# Fitting a minibinder to a putative Se/S carrier protein

How does a small protein grip a surface where oily side chains lie right beside charged ones? It has to cover the first kind without cutting the second off from water or a partner. That is the problem posed by our target, a putative Se/S carrier protein-like domain-containing protein from Actinomycetota.

Target sequence: MREPTVPYVVYGFGSTHDALVGERTLLEADVTTVTIPTPKGIGGLCGISLRVPWLEGADADVALLRAGCRWTARIEMLDF

Starting 90-residue minibinder: NLKSKIKSLEGEIEVRKRKRKEGDKIVHSFGIMLKINGKIYLFNAVLYFDKDGKIPLEIILTSQQSEDLIEIAENFLEENFDELVKKVLQ

Co-folded model of the target and the binder:
Amino acid sequence: MREPTVPYVVYGFGSTHDALVGERTLLEADVTTVTIPTPKGIGGLCGISLRVPWLEGADADVALLRAGCRWTARIEMLDF
Amino acid sequence: NLKSKIKSLEGEIEVRKRKRKEGDKIVHSFGIMLKINGKIYLFNAVLYFDKDGKIPLEIILTSQQSEDLIEIAENFLEENFDELVKKVLQ
């Protein structure tokens, strides 16, 4: 690797509403969250996805599940 | 079956320093990076402790991975449990 790669988790959603609820949920849970355009090929119905540092991925999973905010895609990525 | 074709396995545990409470349990989040036959796989997991944060109770993998990869990760954690607990508690 020529430069350190920061691993991420990316969540895709079935609607813009679900993505925005997810964003609020993660921010309220103190999970580092960046809203990004949905990456090509990850499968999602809306153009908004949420990117979380990999080490925060389990906390993000739990927060979203407890809030009833279901993702339709979840990808772990090294080079994003 | 990937388990039967493993020729090399290297693993690394990374721990998020923040802990949280969930009911009467203390929860620590961590990740595993496994290099299996030269290819890197990432896993997310939580380690539960009792209410005082002293007795490890359970590991739950939260990542969506194939059954084979999950089994490999679980075996790795079983074999490296003491290292995991040490990293979480330091």

All structures and effects on binding here are a model's educated guesses, not measurements. Each round makes one or more swaps in the parent, the best binder so far, and is judged against it.

## Round 1: R16K, R18K and S63M

In the binder's loops, Arg16 forms salt bridges with target Glu56 and Asp59, Arg18 pairs with target Asp30, and Ser63 grazes target Arg74 and Glu76. Swap in R16K, R18K and S63M and the binder is predicted to end up weaker.

No reliable pose emerges. Lysine keeps the charge but offers fewer hydrogen bonds than arginine, which may matter, though no single swap can be blamed.

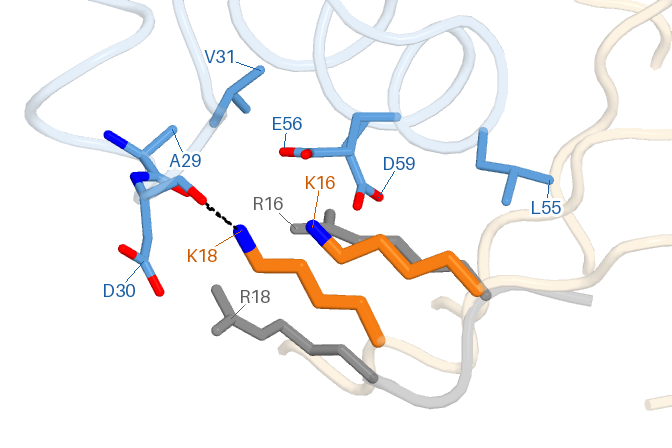
R16K and R18K by target Asp30, Glu56 and Asp59, with old side chains gray, new ones orange and target residues blue. Throughout, dashed lines are the polar contacts of just the one model drawn; the discussion ignores those that don't recur across predictions.

## Round 2: Q64M

The binder's loop residue Gln64 only brushes target Trp71 and Arg74. For target binding, Q64M is computed to be unfavorable.

The model cannot settle on a complex, and such faint original contacts do not explain why.

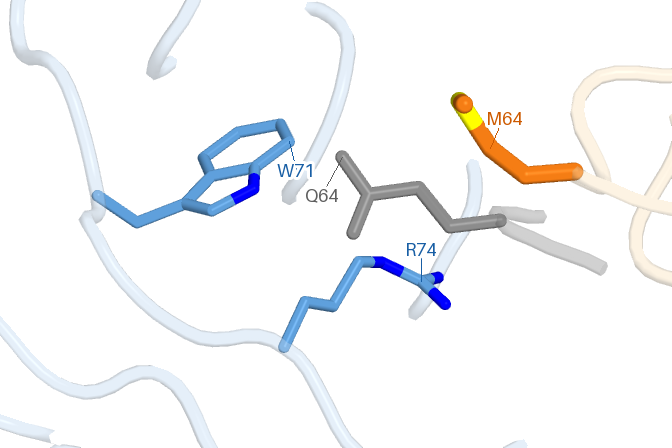
Q64M near target Trp71 and Arg74.

## Round 3: S29K, L42H and T62Y

Binder Ser29 hydrogen-bonds to target Asp59, Leu42 rests against target Pro7, Trp54, Glu76 and Leu78, and Thr62 hydrogen-bonds to target Asp61. Together, S29K, L42H and T62Y are expected to lower affinity sharply.

The docking becomes uncertain. A polar histidine may suit this largely oily patch poorly, or the bulkier lysine and tyrosine may crowd their neighbors.

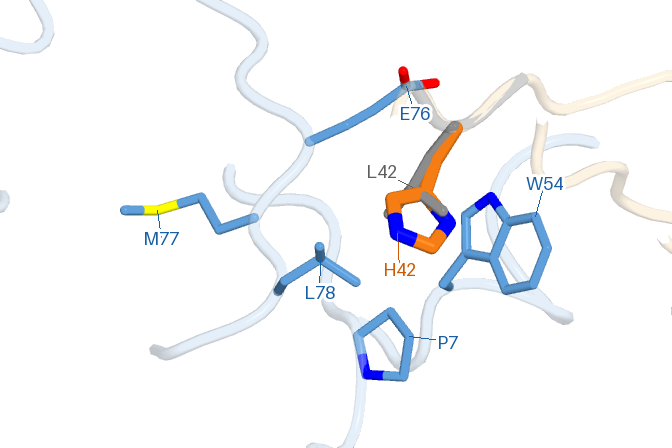
L42H laid onto the parent's pose, by target Pro7, Trp54, Glu76 and Leu78.

## Round 4: V46F

Val46, on the binder's fourth strand, scarcely reaches target Ala58. The predicted binding call for V46F is a gain.

Phe46 lies against Ala58 and Val62 on a target helix, probably covering nonpolar surface that valine is too short to reach. Binder Asn44 also gains a hydrogen bond and packing with target Trp54, while a few other contacts lapse. This variant becomes the parent.

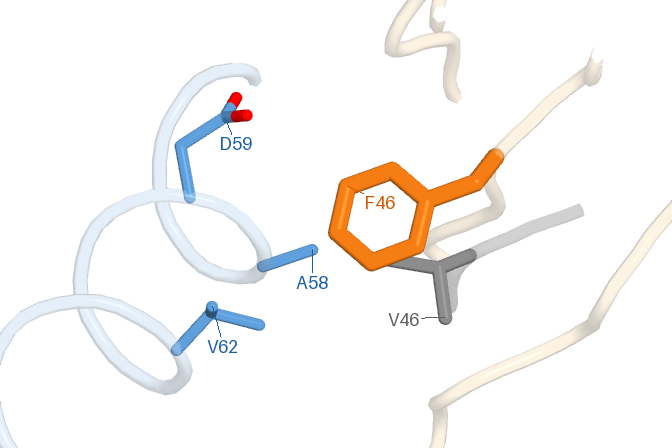
V46F beside target Ala58, Asp59 and Val62.

## Round 5: F43W

On the same strand, Phe43 makes only glancing contact with target Trp54. In the model, F43W strongly disfavors binding.

No dependable pose remains. Perhaps the larger ring disturbs the binder's own packing and displaces this strand.

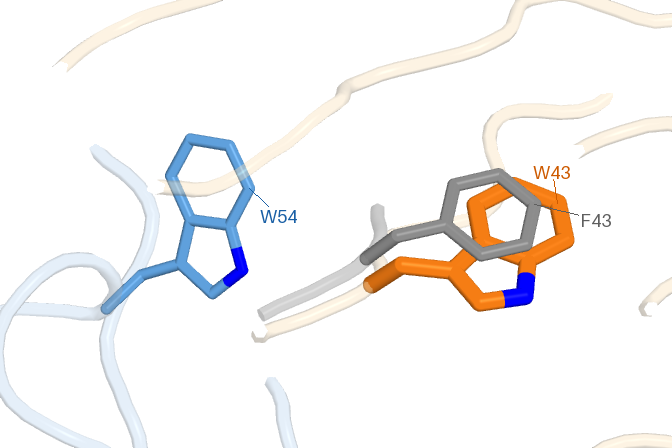
F43W near target Trp54.

## Round 6: S29A

Ser29, on the binder's third strand, hydrogen-bonds to target Asp59. Put in S29A and the modelled binder comes out weaker.

Its placement is now doubtful. Alanine lacks the hydroxyl, so this swap suggests that the hydrogen bond matters. The lysine in round 3 also removes that hydroxyl.

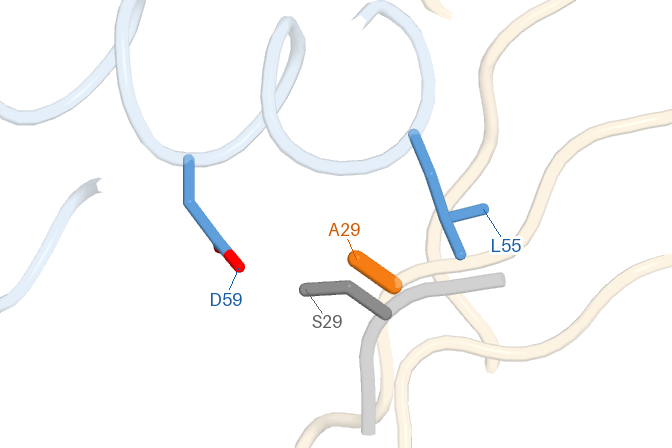
S29A by target Leu55 and Asp59.

## Round 7: R18K

Binder Arg18 leans on target Asp30 and forms a salt bridge with it. On its own, R18K is predicted to be favorable.

Lys18 keeps both interactions, so the contacts do not account for the improvement. The loss in round 1 may therefore stem from its companion swaps, although that parent was different. Lys18 is carried forward.

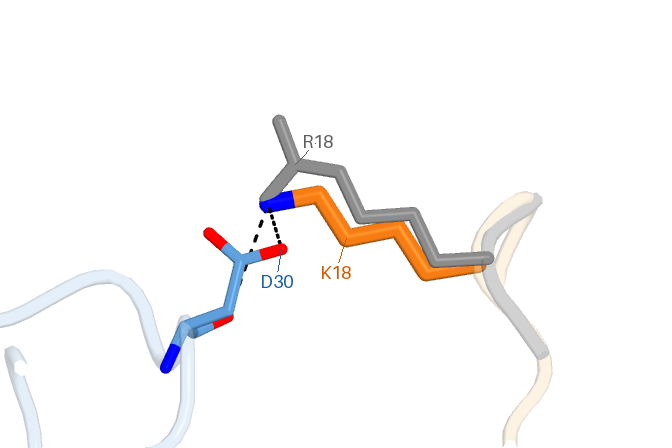
R18K beside target Asp30.

## Round 8: R16M, F30Y and F43I

Binder Arg16 bridges target Glu56 and Asp59, lies against Leu55 and hydrogen-bonds to the backbone of Asp30. Binder Phe30 and Phe43 just skim target Leu55 and Trp54, respectively. R16M, F30Y and F43I are expected to cut affinity steeply.

The model finds no convincing arrangement. Uncharged methionine cannot replace the salt bridges, a plausible cause, but either other swap could contribute.

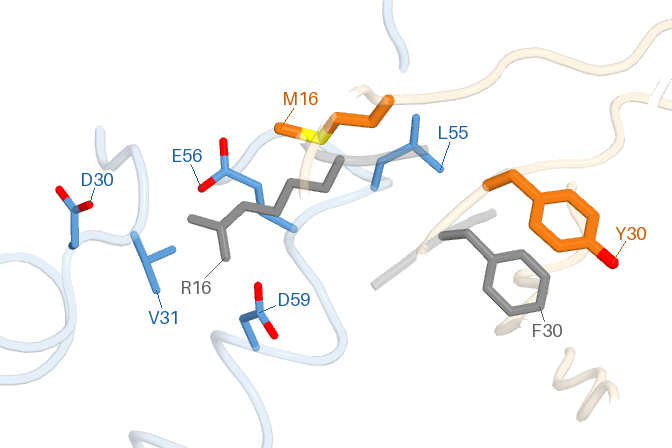
R16M and F30Y near target Asp30, Leu55, Glu56 and Asp59.

## Round 9: E14L

Glu14, on the binder's first strand, sits against target Leu55. The computed call for E14L is essentially no change in binding.

Leu14 touches both Trp54 and Leu55 of the target. The oily match looks sensible, yet added contact brings no clear benefit, and the parent stays.

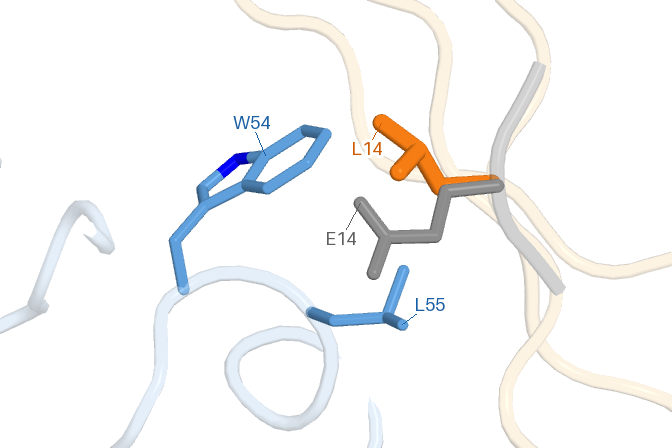
E14L by target Trp54 and Leu55.

## Round 10: K18R, E22N and M33Q

Binder Lys18 pairs with target Asp30, Glu22 pairs with target Arg66, and Met33 touches target Met1. Combining K18R, E22N and M33Q heavily disfavors predicted binding.

No trustworthy complex results. Arg18 docks well in earlier parents, so suspicion falls more on losing the charge at 22 or the nonpolar side chain at 33.

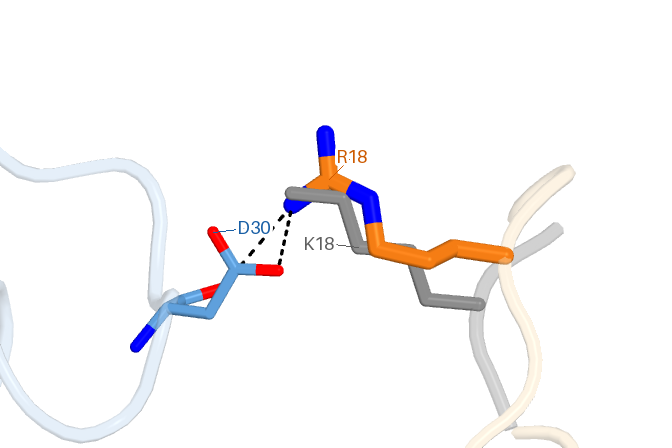
K18R next to target Asp30.

## Round 11: E22R, I32P and F46M

Binder Glu22 forms its salt bridge with target Arg66, Ile32 grazes target Trp54, and Phe46 covers target Ala58 and Val62. With E22R, I32P and F46M, the binder is predicted to end up much weaker.

The pose is unresolved, and each swap is suspect. Arg22 would repel target Arg66, proline interrupts a strand's hydrogen bonding, and methionine gives up the flat ring.

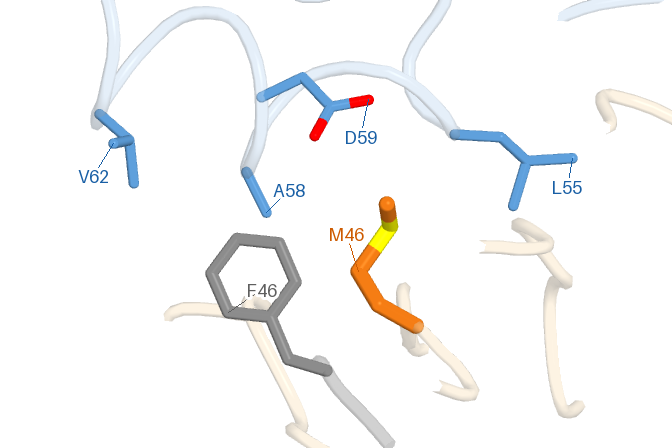
F46M by target Leu55, Ala58, Asp59 and Val62.

## Round 12: E14L, F49M and Q65A

Binder Glu14 still rests on target Leu55, while Phe49 and Gln65 have no lasting contact with the target. The set of E14L, F49M and Q65A is computed to be favorable for binding.

Leu14 again reaches target Trp54 and Leu55, but Met49 and Ala65 make no steady contact. Since E14L alone is neutral, the benefit presumably involves the other swaps, in a way the contacts leave unexplained. All three enter the parent.

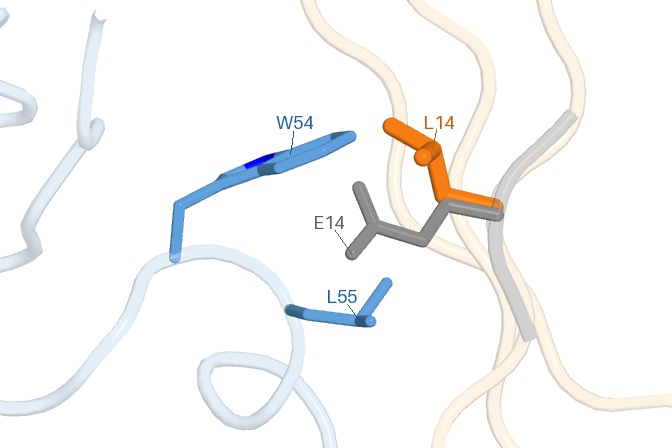
E14L against target Trp54 and Leu55.

## Round 13: E12Q, R16W and L42A

Binder Glu12 has no steady partner, Arg16 bridges target Glu56 and Asp59, and Leu42 contacts target Pro7 and Trp54. E12Q, R16W and L42A are expected to reduce affinity greatly.

The binder has no well-defined placement. A bulky, neutral tryptophan seems ill suited to the acidic patch. Every variant lacking Arg16 has lost ground, though always with other swaps present.

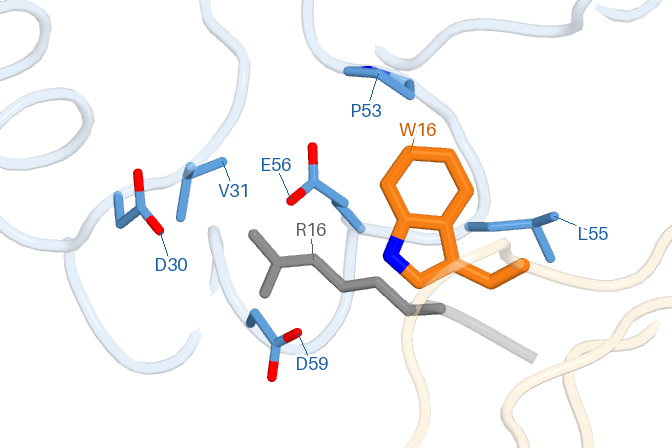
R16W near target Asp30, Leu55, Glu56 and Asp59.

## Round 14: E12A

Glu12, on the binder's first strand, holds no persistent contact with the target. The predicted call for E12A is a large loss of binding.

The pose shifts. Binder Ala12, Met33 and Lys35 meet target Phe80, while Leu14 leaves target Leu55, and Arg16 and Lys18 lose contacts with target Asp30. Glutamate may help set the binder's position by disfavoring this alternative fit.

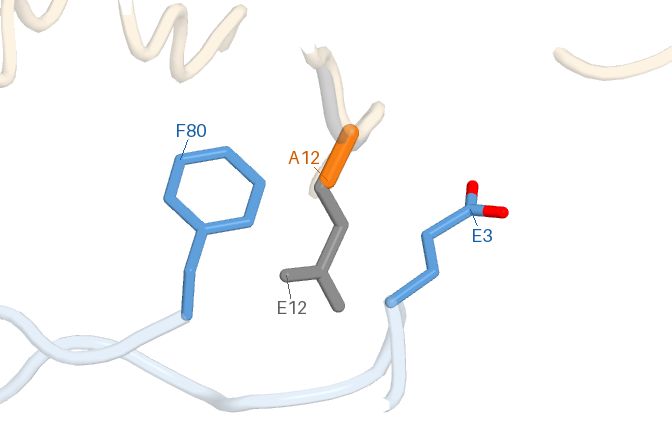
E12A near target Glu3 and Phe80, with the old binder laid onto the new pose.

## Round 15: F30L, L42A and N75D

Binder Phe30 brushes target Leu55, Leu42 lies on target Pro7 and Trp54, and Asn75, in a binder helix, has no steady target contact. In the model, F30L, L42A and N75D together favor binding.

Ala42 contacts target Trp54 and Leu78, and binder Met33 moves onto Trp54 as Leu14 leaves it. Leu30 still only brushes the target, and Asp75 stays clear. A smaller residue at 42 may let the sheet settle differently, but the credit is shared, and round 13 shows that Ala42 is no guarantee. This becomes the parent.

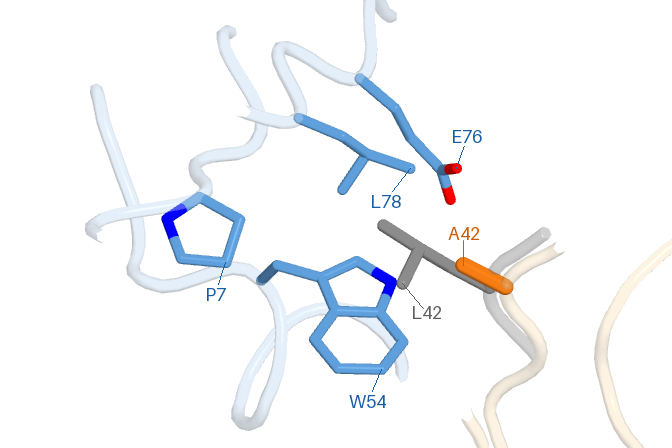
L42A among target Pro7, Trp54, Glu76 and Leu78.

## Round 16: T62M

The binder's loop residue Thr62 now rests on target Ala58. Swap in T62M and predicted binding stays about level with the parent's.

Met62 touches the same alanine, so its extra length apparently adds little. Elsewhere, binder Glu12 loses a salt bridge to target Arg2, and Ile40 loses contact with target Phe80. The parent is retained.

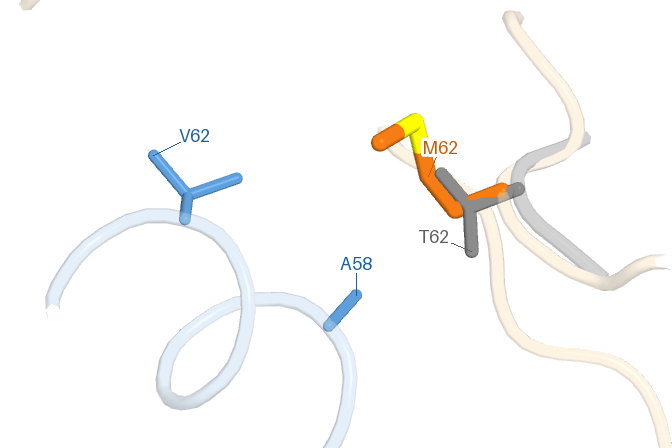
T62M near target Ala58 and Val62.

## The resulting design

The best design is the round 15 variant, carrying E14L, R18K, F30L, L42A, V46F, F49M, Q65A and N75D. It is predicted to bind far better than the start, with a confidently modelled interface.

Final sequence: NLKSKIKSLEGEILVRKKKRKEGDKIVHSLGIMLKINGKIYAFNAFLYMDKDGKIPLEIILTSQASEDLIEIAEDFLEENFDELVKKVLQ

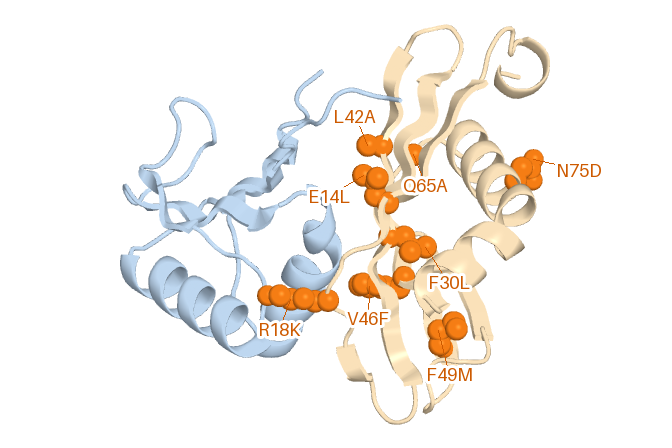
The final complex, with the target pale blue, the binder pale orange and side chains that differ from the start as orange spheres.

## What this target wants

The predictions favor nonpolar cover ringed by matching charges. An aromatic at binder position 46 covers target Ala58 and Val62. Around target Trp54 and Leu55, the binder presents Leu14, Met33, a small nonpolar residue at 42 and the hydrogen-bonding Asn44.

The target's acidic patch calls for arginine at 16, facing Glu56 and Asp59, and preferably lysine at 18, facing Asp30. Binder Arg20 and the Ser29 hydroxyl also engage Asp59. Binder glutamates at 12 and 22 answer target Arg2 and Arg66.

The predictions argue against stripping these polar partners, enlarging Phe43 or replacing Gln64 with methionine. Less certainly, they discourage histidine at 42 and proline in a strand. Even residues that hardly touch the target can matter, so a sparse contact is no assurance that a swap is safe.